# Reading a nanobody interface, replacement by replacement

The starting design is a 122-residue nanobody that the modelling cannot place on its target with confidence. That target is a bacterial Ig-like domain-containing protein from Magnetococcus.

Target sequence: MSNCIDGTLGVNFTKRASRPDFQLGHTVRGNENTLWIYVLAAEAVATGSCTVNTTTYALTDAAGNHTAEAAFAAGEYGWVKQSAGLTV

Starting nanobody: QVQLVESGGGSVQPGESLRLSCQASGRDSFLFAMAWYRQAPGKQRELVARIWYSGRAEYGDSAWGRFTISRDNTRNTVYLQMTSLNVEDTAVYYCNGKAFEGSSYYREVDYWGRGTQVTVSS

Backbone model:
Amino acid sequence: MSNCIDGTLGVNFTKRASRPDFQLGHTVRGNENTLWIYVLAAEAVATGSCTVNTTTYALTDAAGNHTAEAAFAAGEYGWVKQSAGLTV
Amino acid sequence: QVQLVESGGGSVQPGESLRLSCQASGRDSFLFAMAWYRQAPGKQRELVARIWYSGRAEYGDSAWGRFTISRDNTRNTVYLQMTSLNVEDTAVYYCNGKAFEGSSYYREVDYWGRGTQVTVSS
Repeated sequence: MSNCIDGTLGVNFTKRASRPDFQLGHTVRGNENTLWIYVLAAEAVATGSCTVNTTTYALTDAAGNHTAEAAFAAGEYGWVKQSAGLTV
Repeated sequence: QVQLVESGGGSVQPGESLRLSCQASGRDSFLFAMAWYRQAPGKQRELVARIWYSGRAEYGDSAWGRFTISRDNTRNTVYLQMTSLNVEDTAVYYCNGKAFEGSSYYREVDYWGRGTQVTVSS
């Protein structure tokens, strides 16, 4: 849905992949000045609040400072959104 | 490197309770899952319980609703509350932790503690 980054269309923030499309920890800016970080799910993660470890970029289903806008299966790579007013 | 140190083992009588603890330490000690395994003499090591950073837990058949795993993420500690112990629970209990390692294609890595002896005898 919101797919504009760096003034170009190209990154699907809801895509999940079994192999990384980007380096873990890579950050990009999305629509409405949102910030997104590339992570690896350590467990299945539902849509909604989630936690990113800032050293390993492991994603867990624990409520935290990021939002998954699409679910992850364990072992999947993808993007999560930083909550407003917080940093990665 | 992550170091896991178990404590709380000992000798008890059937029907009694014990609480095991395992503390993770070391640089970059994020463990997305922690678990307790046990190994009785002459048997293969078996999963007792696992807990994810989110608090989701799973239990092996040996727990039989008698054991509860919990974790304190601020202390990097996992606990196993064991109740209604019987002689078949006698084993060395090992703490396990899972982390990712690597730079581009992260792989799961297991860390193991040295174990703590639990003995249940009358």

All structures and binding verdicts here are computed predictions, untested by experiment. Residues are numbered sequentially along each chain, not by an antibody scheme. Each variant is made from the running best and compared with it.

## The CDR1 and CDR3 loops

Binder Phe32, in CDR1, has no reliable contacts to begin with. Is replacing phenylalanine 32 with threonine better, worse or a tie? Worse, by prediction. Neither design has a dependable placement, so contacts cannot explain the difference.

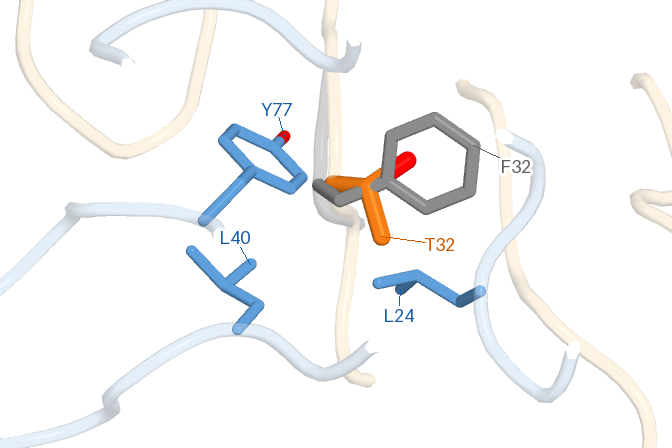
Phenylalanine 32 (gray) to threonine (orange), with target Leu24, Leu40 and Tyr77 (blue) and the old binder laid onto the new pose. The close-ups each come from a single predicted structure, whose polar contacts are dashed; a bond that most other predictions lack is treated as absent in the text.

Would serine 29 to aspartate in CDR1 plus tyrosine 106 to proline in CDR3, both at positions without defined contacts, make the nanobody bind any differently? Yes, it is predicted to bind more strongly, and this becomes the running best. Pro106 rests against target Leu24 and Leu40, while Asp29 has no lasting contact. Proline's compact ring plausibly suits these leucines, though the two replacements cannot be credited separately.

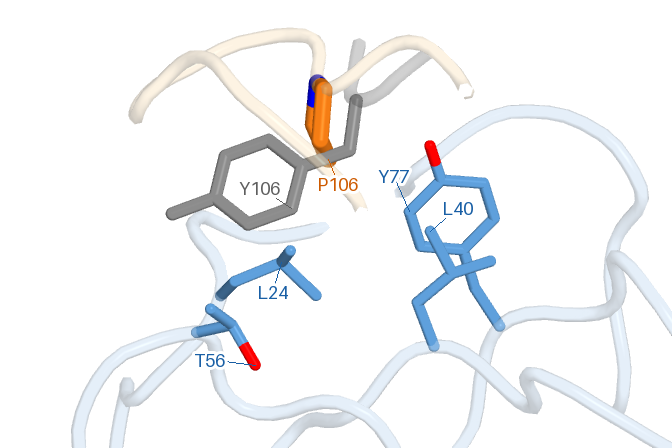
Tyrosine 106 to proline, with target Leu24, Leu40, Thr56 and Tyr77.

Binder Ser103 has no consistent contact. Does serine 103 to valine make a weaker or stronger partner? Stronger, the model suggests, and valine is carried forward. It meets target Leu24 and Tyr57, probably burying nonpolar surface that serine could not. Binder Pro106 also gains target Tyr77, while binder Tyr105 leaves target Pro20.

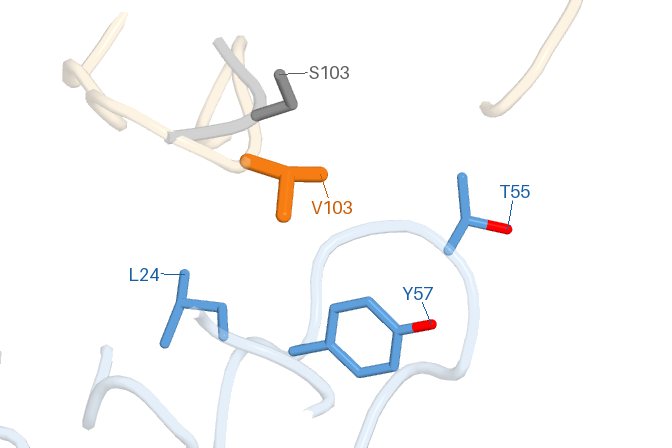
Serine 103 to valine, with target Leu24, Thr55 and Tyr57.

## The aromatic pair in CDR2

Binder Trp52 lies against target Glu43. Does tryptophan 52 to asparagine enhance binding? No, it greatly reduces predicted binding. Asn52 still touches Glu43 and adds a hydrogen bond to it, but binder Arg56 loses its salt bridge to that glutamate, and binder Pro106 loses target Tyr77. The large ring may help hold the surrounding interface in position.

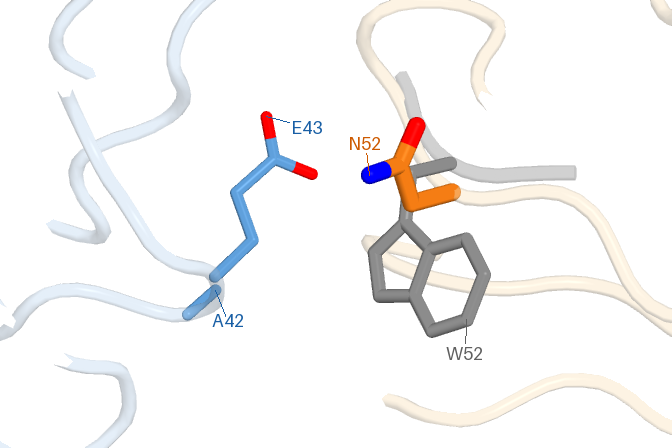
Tryptophan 52 to asparagine, with target Ala42 and Glu43.

Next to Trp52, binder Tyr53 covers target Thr60 and Ala62. What is the expected outcome of tryptophan 52 to histidine with tyrosine 53 to glutamine? Probably much diminished binding. The nanobody no longer docks convincingly, perhaps because two broad rings give way to smaller, more polar groups.

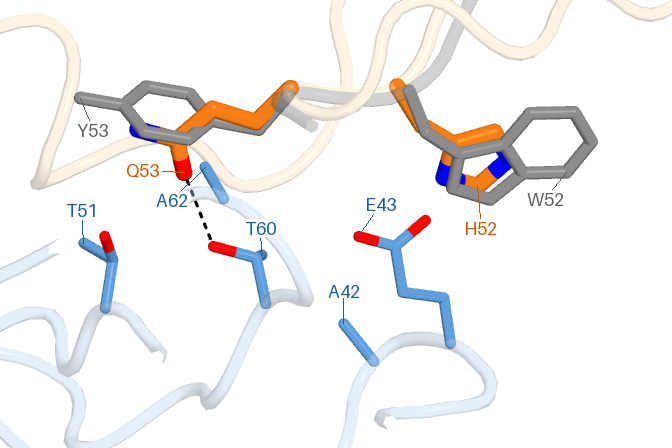
Tryptophan 52 to histidine and tyrosine 53 to glutamine, with target Ala42, Glu43, Thr60 and Ala62.

## Contacts across the three loops

Binder Pro106 nestles among target Leu24, Leu40 and Tyr77. Before proline 106 to tryptophan goes on an order sheet, does it hurt binding? Yes, predicted binding suffers badly, and no clear placement remains. Since the tyrosine-bearing start also lacked one, this site may have little room for a large ring.

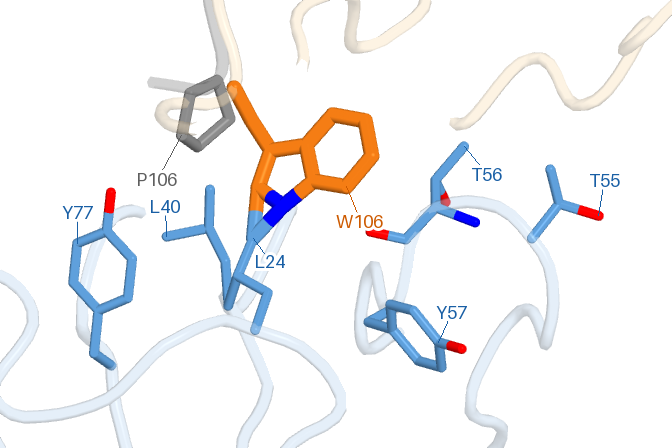
Proline 106 to tryptophan, with target Leu24, Leu40, Tyr57 and Tyr77.

In CDR1, Phe30 touches target Asn53, Ala58 and Thr60, and Phe32 touches target Ala42. Does phenylalanine 30 to lysine with phenylalanine 32 to tyrosine rate as better, worse or a tie? Far worse, as computed, with the docking now uncertain. Burying either a charge or a hydroxyl near these alanines could be costly.

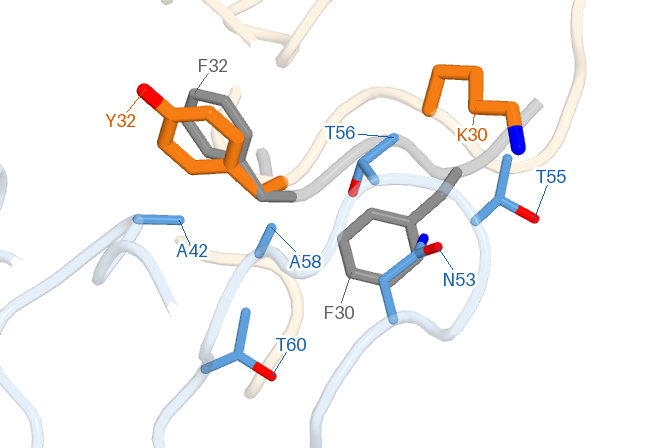
Phenylalanine 30 to lysine and phenylalanine 32 to tyrosine, with target Ala42, Asn53, Ala58 and Thr60.

Binder Ser54, in CDR2, hydrogen-bonds to target Glu43 and touches Asp61 and Ala62, while Phe100, in CDR3, covers target Leu40, Ala42 and Ala58. Would serine 54 to aspartate with phenylalanine 100 to tyrosine alter binding? Yes, it is expected to be far weaker, with no trustworthy pose. Aspartate may repel the target's acids, and tyrosine may push a hydroxyl into a nonpolar patch.

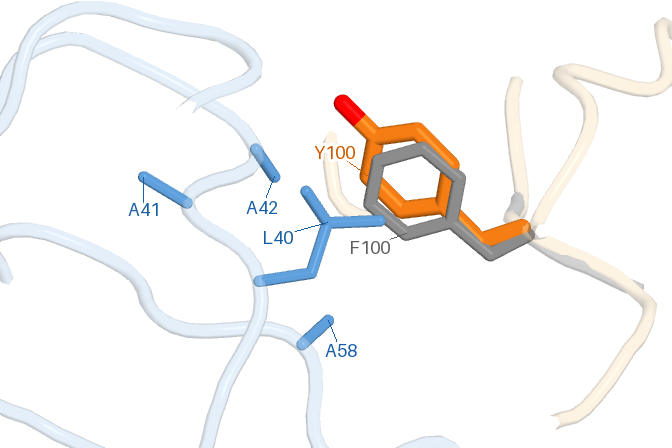
Phenylalanine 100 to tyrosine, laid onto the earlier design's pose, with target Leu40, Ala41, Ala42 and Ala58.

Binder Arg56 pairs with target Glu43, and binder Pro106 sits on target Leu24, Leu40 and Tyr77. Does arginine 56 to tyrosine with proline 106 to glutamate give a weaker or stronger partner? Much weaker, it appears from the model, which finds no settled arrangement. Removing a salt bridge and putting a charge against leucines could each contribute.

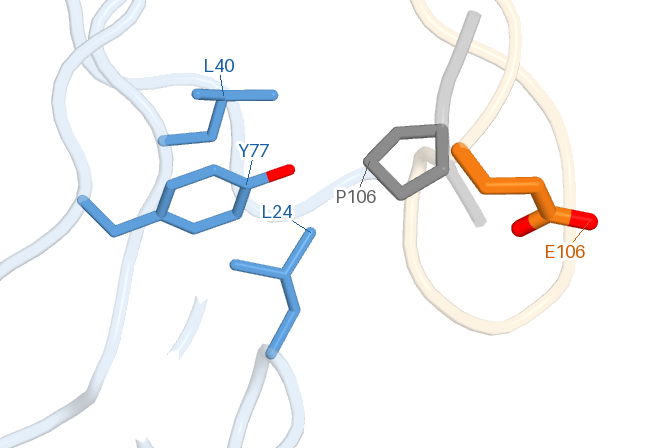
Proline 106 to glutamate, laid onto the earlier design's pose, with target Leu24, Leu40 and Tyr77.

## The CDR2 patch and neighbouring loops

Binder Ser54 fits beside target Glu43, Asp61 and Ala62. Does serine 54 to glutamine enhance binding? No, predicted binding falls sharply, and the placement becomes unreliable. Glutamine is uncharged, which suggests that size and hydrogen-bond geometry matter at this position.

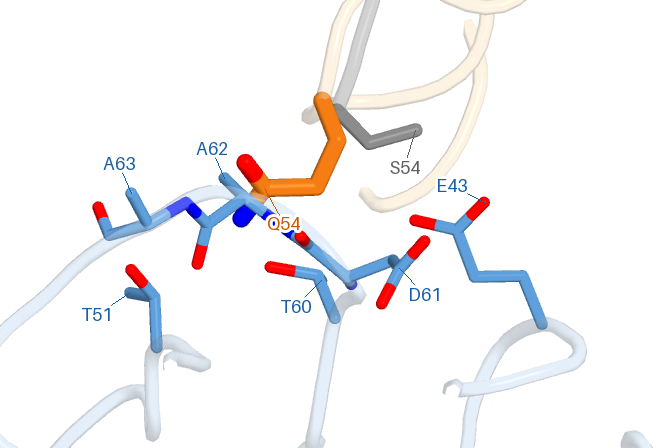
Serine 54 to glutamine, laid onto the earlier design's pose, with target Glu43, Asp61 and Ala62.

Binder Phe30 contacts target Asn53, Ala58 and Thr60, while binder Arg56 holds target Glu43. What should be expected from phenylalanine 30 to leucine with arginine 56 to glutamate? Probably a large loss of binding. No convincing complex emerges. Charge reversal opposite Glu43 is a plausible cause, but the lost ring may matter too.

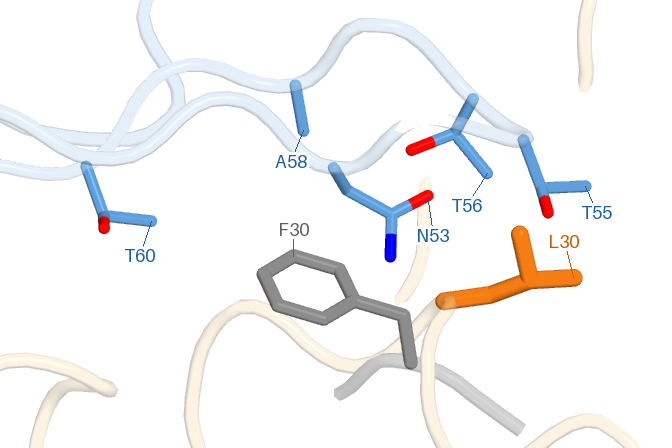
Phenylalanine 30 to leucine, laid onto the earlier design's pose, with target Asn53, Ala58 and Thr60.

Binder Tyr53 lies over target Thr60 and Ala62. If tyrosine 53 to serine were ordered, would binding suffer? Yes, severely, according to the prediction, which leaves the docking unresolved. Serine retains a hydroxyl, so the ring's reach and packing surface are probably what count.

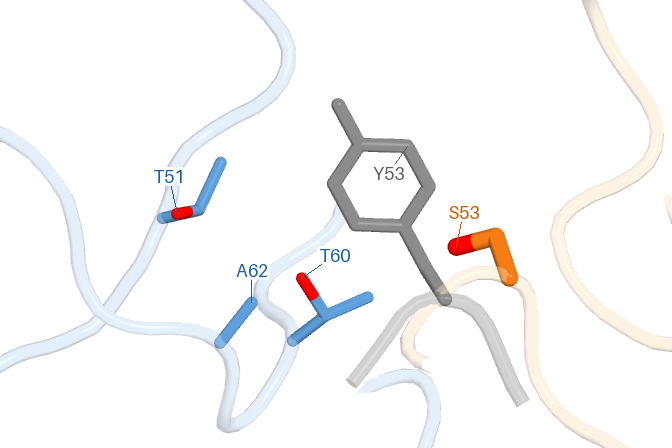
Tyrosine 53 to serine, with target Thr51, Thr60 and Ala62.

Binder Phe30 leans on target Asn53, Ala58 and Thr60, and binder Ser54 bonds to target Glu43. Is phenylalanine 30 to leucine with serine 54 to aspartate better, worse or a tie? Far worse in the model, with no secure placement. Aspartate is both larger than serine and acidic, a likely mismatch here, although neither replacement is tested alone.

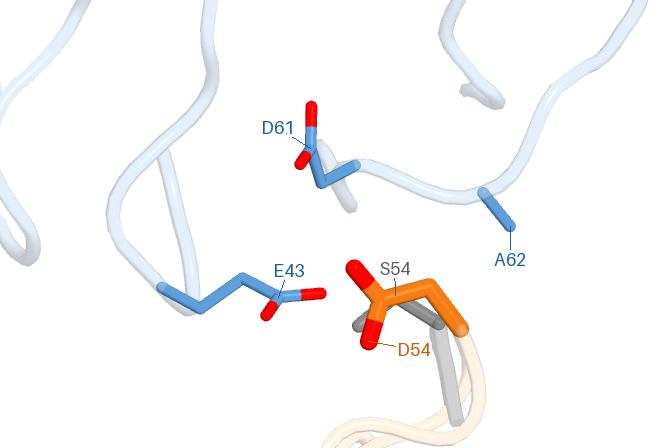
Serine 54 to aspartate, laid onto the earlier design's pose, with target Glu43, Asp61 and Ala62.

Would arginine 56 to leucine, at the binder's salt bridge to target Glu43, change binding on its own? Yes, the nanobody is predicted to bind far more weakly and has no well-defined pose. Leucine, tyrosine and glutamate all lack arginine's positive charge, which points to the ion pair as important.

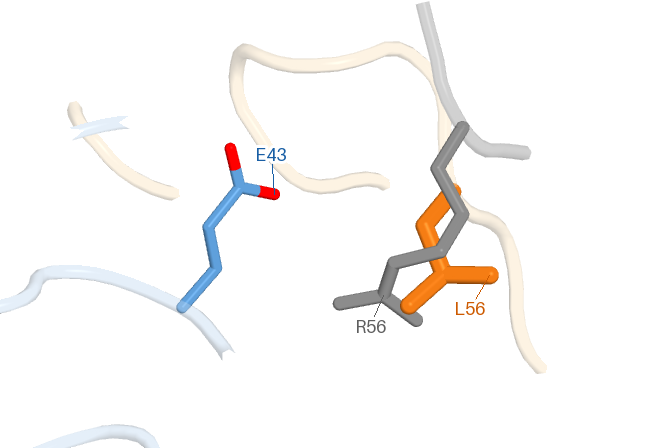
Arginine 56 to leucine, with target Glu43.

Binder Phe30 still meets target Asn53, Ala58 and Thr60. Does phenylalanine 30 to tyrosine make a weaker or stronger partner? Stronger, by prediction, and it becomes the running best. Tyr30 trades those contacts for target Thr56. Elsewhere, binder Asp29 gains a backbone hydrogen bond with target Asn53, binder Trp52 hydrogen-bonds to the backbone of target Ala42, and binder Phe100 reaches target Ala41. The benefit may come from a small reseating of all three loops.

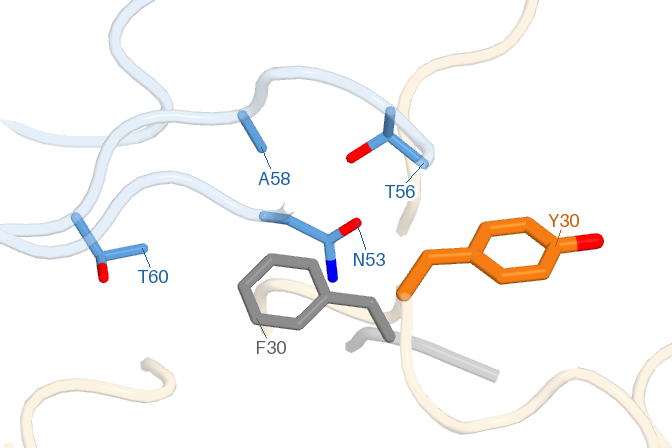
Phenylalanine 30 to tyrosine, with target Asn53, Thr56, Ala58 and Thr60.

Binder Ala99, in CDR3, makes no persistent contact with the target. Does alanine 99 to glutamate enhance binding? Yes, it enhances predicted binding and is kept. Glu99 has no regular partner on the target either, so the contacts do not explain the gain.

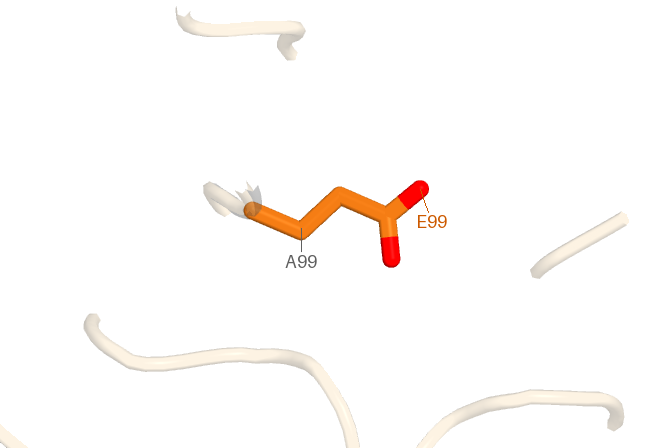
Alanine 99 to glutamate, with no target residue close enough to draw.

## The assembled interface

The overall best design carries serine 29 to aspartate, phenylalanine 30 to tyrosine, alanine 99 to glutamate, serine 103 to valine and tyrosine 106 to proline. It is predicted to be far better than the start, with a confidently modelled interface.

Final nanobody: QVQLVESGGGSVQPGESLRLSCQASGRDDYLFAMAWYRQAPGKQRELVARIWYSGRAEYGDSAWGRFTISRDNTRNTVYLQMTSLNVEDTAVYYCNGKEFEGVSYPREVDYWGRGTQVTVSS

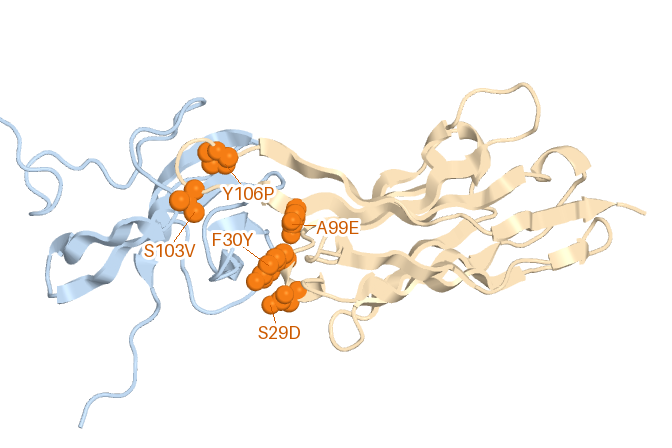
The final complex, with the target pale blue, the binder pale orange and side chains that differ from the start as orange spheres.

In CDR3, the predictions favor nonpolar side chains of fitting size. Pro106 sits on target Leu24, Leu40 and Tyr77. Val103 meets target Leu24 and Tyr57 and shares a backbone-to-backbone hydrogen bond with that leucine. Phe100 covers target Leu40, Ala41, Ala42 and Ala58, while Ser104 adds a polar link, a hydrogen bond to target Gln23.

In CDR2, they favor a close fit around target Glu43: tryptophan at 52 to lie against it, a small hydrogen-bonding serine at 54 and a positive arginine at 56. Beside them, an aromatic ring at 53 covers target Thr60 and Ala62.

In CDR1, they favor phenylalanine at 32, against target Ala42 and Ala58, and tyrosine at 30. Binder Tyr30 and Glu99 each improve the prediction, yet neither is among the final model's steady contacts, so their effects may be indirect.

The predictions argue against shrinking the binder's rings at 32, 52 or 53, enlarging Ser54, removing the positive charge at 56 or placing a bulky ring at 106. Charges at 30, 54 or 106, leucine at 30 and added hydroxyls at 32 or 100 are also suspect, though they appear only in paired replacements.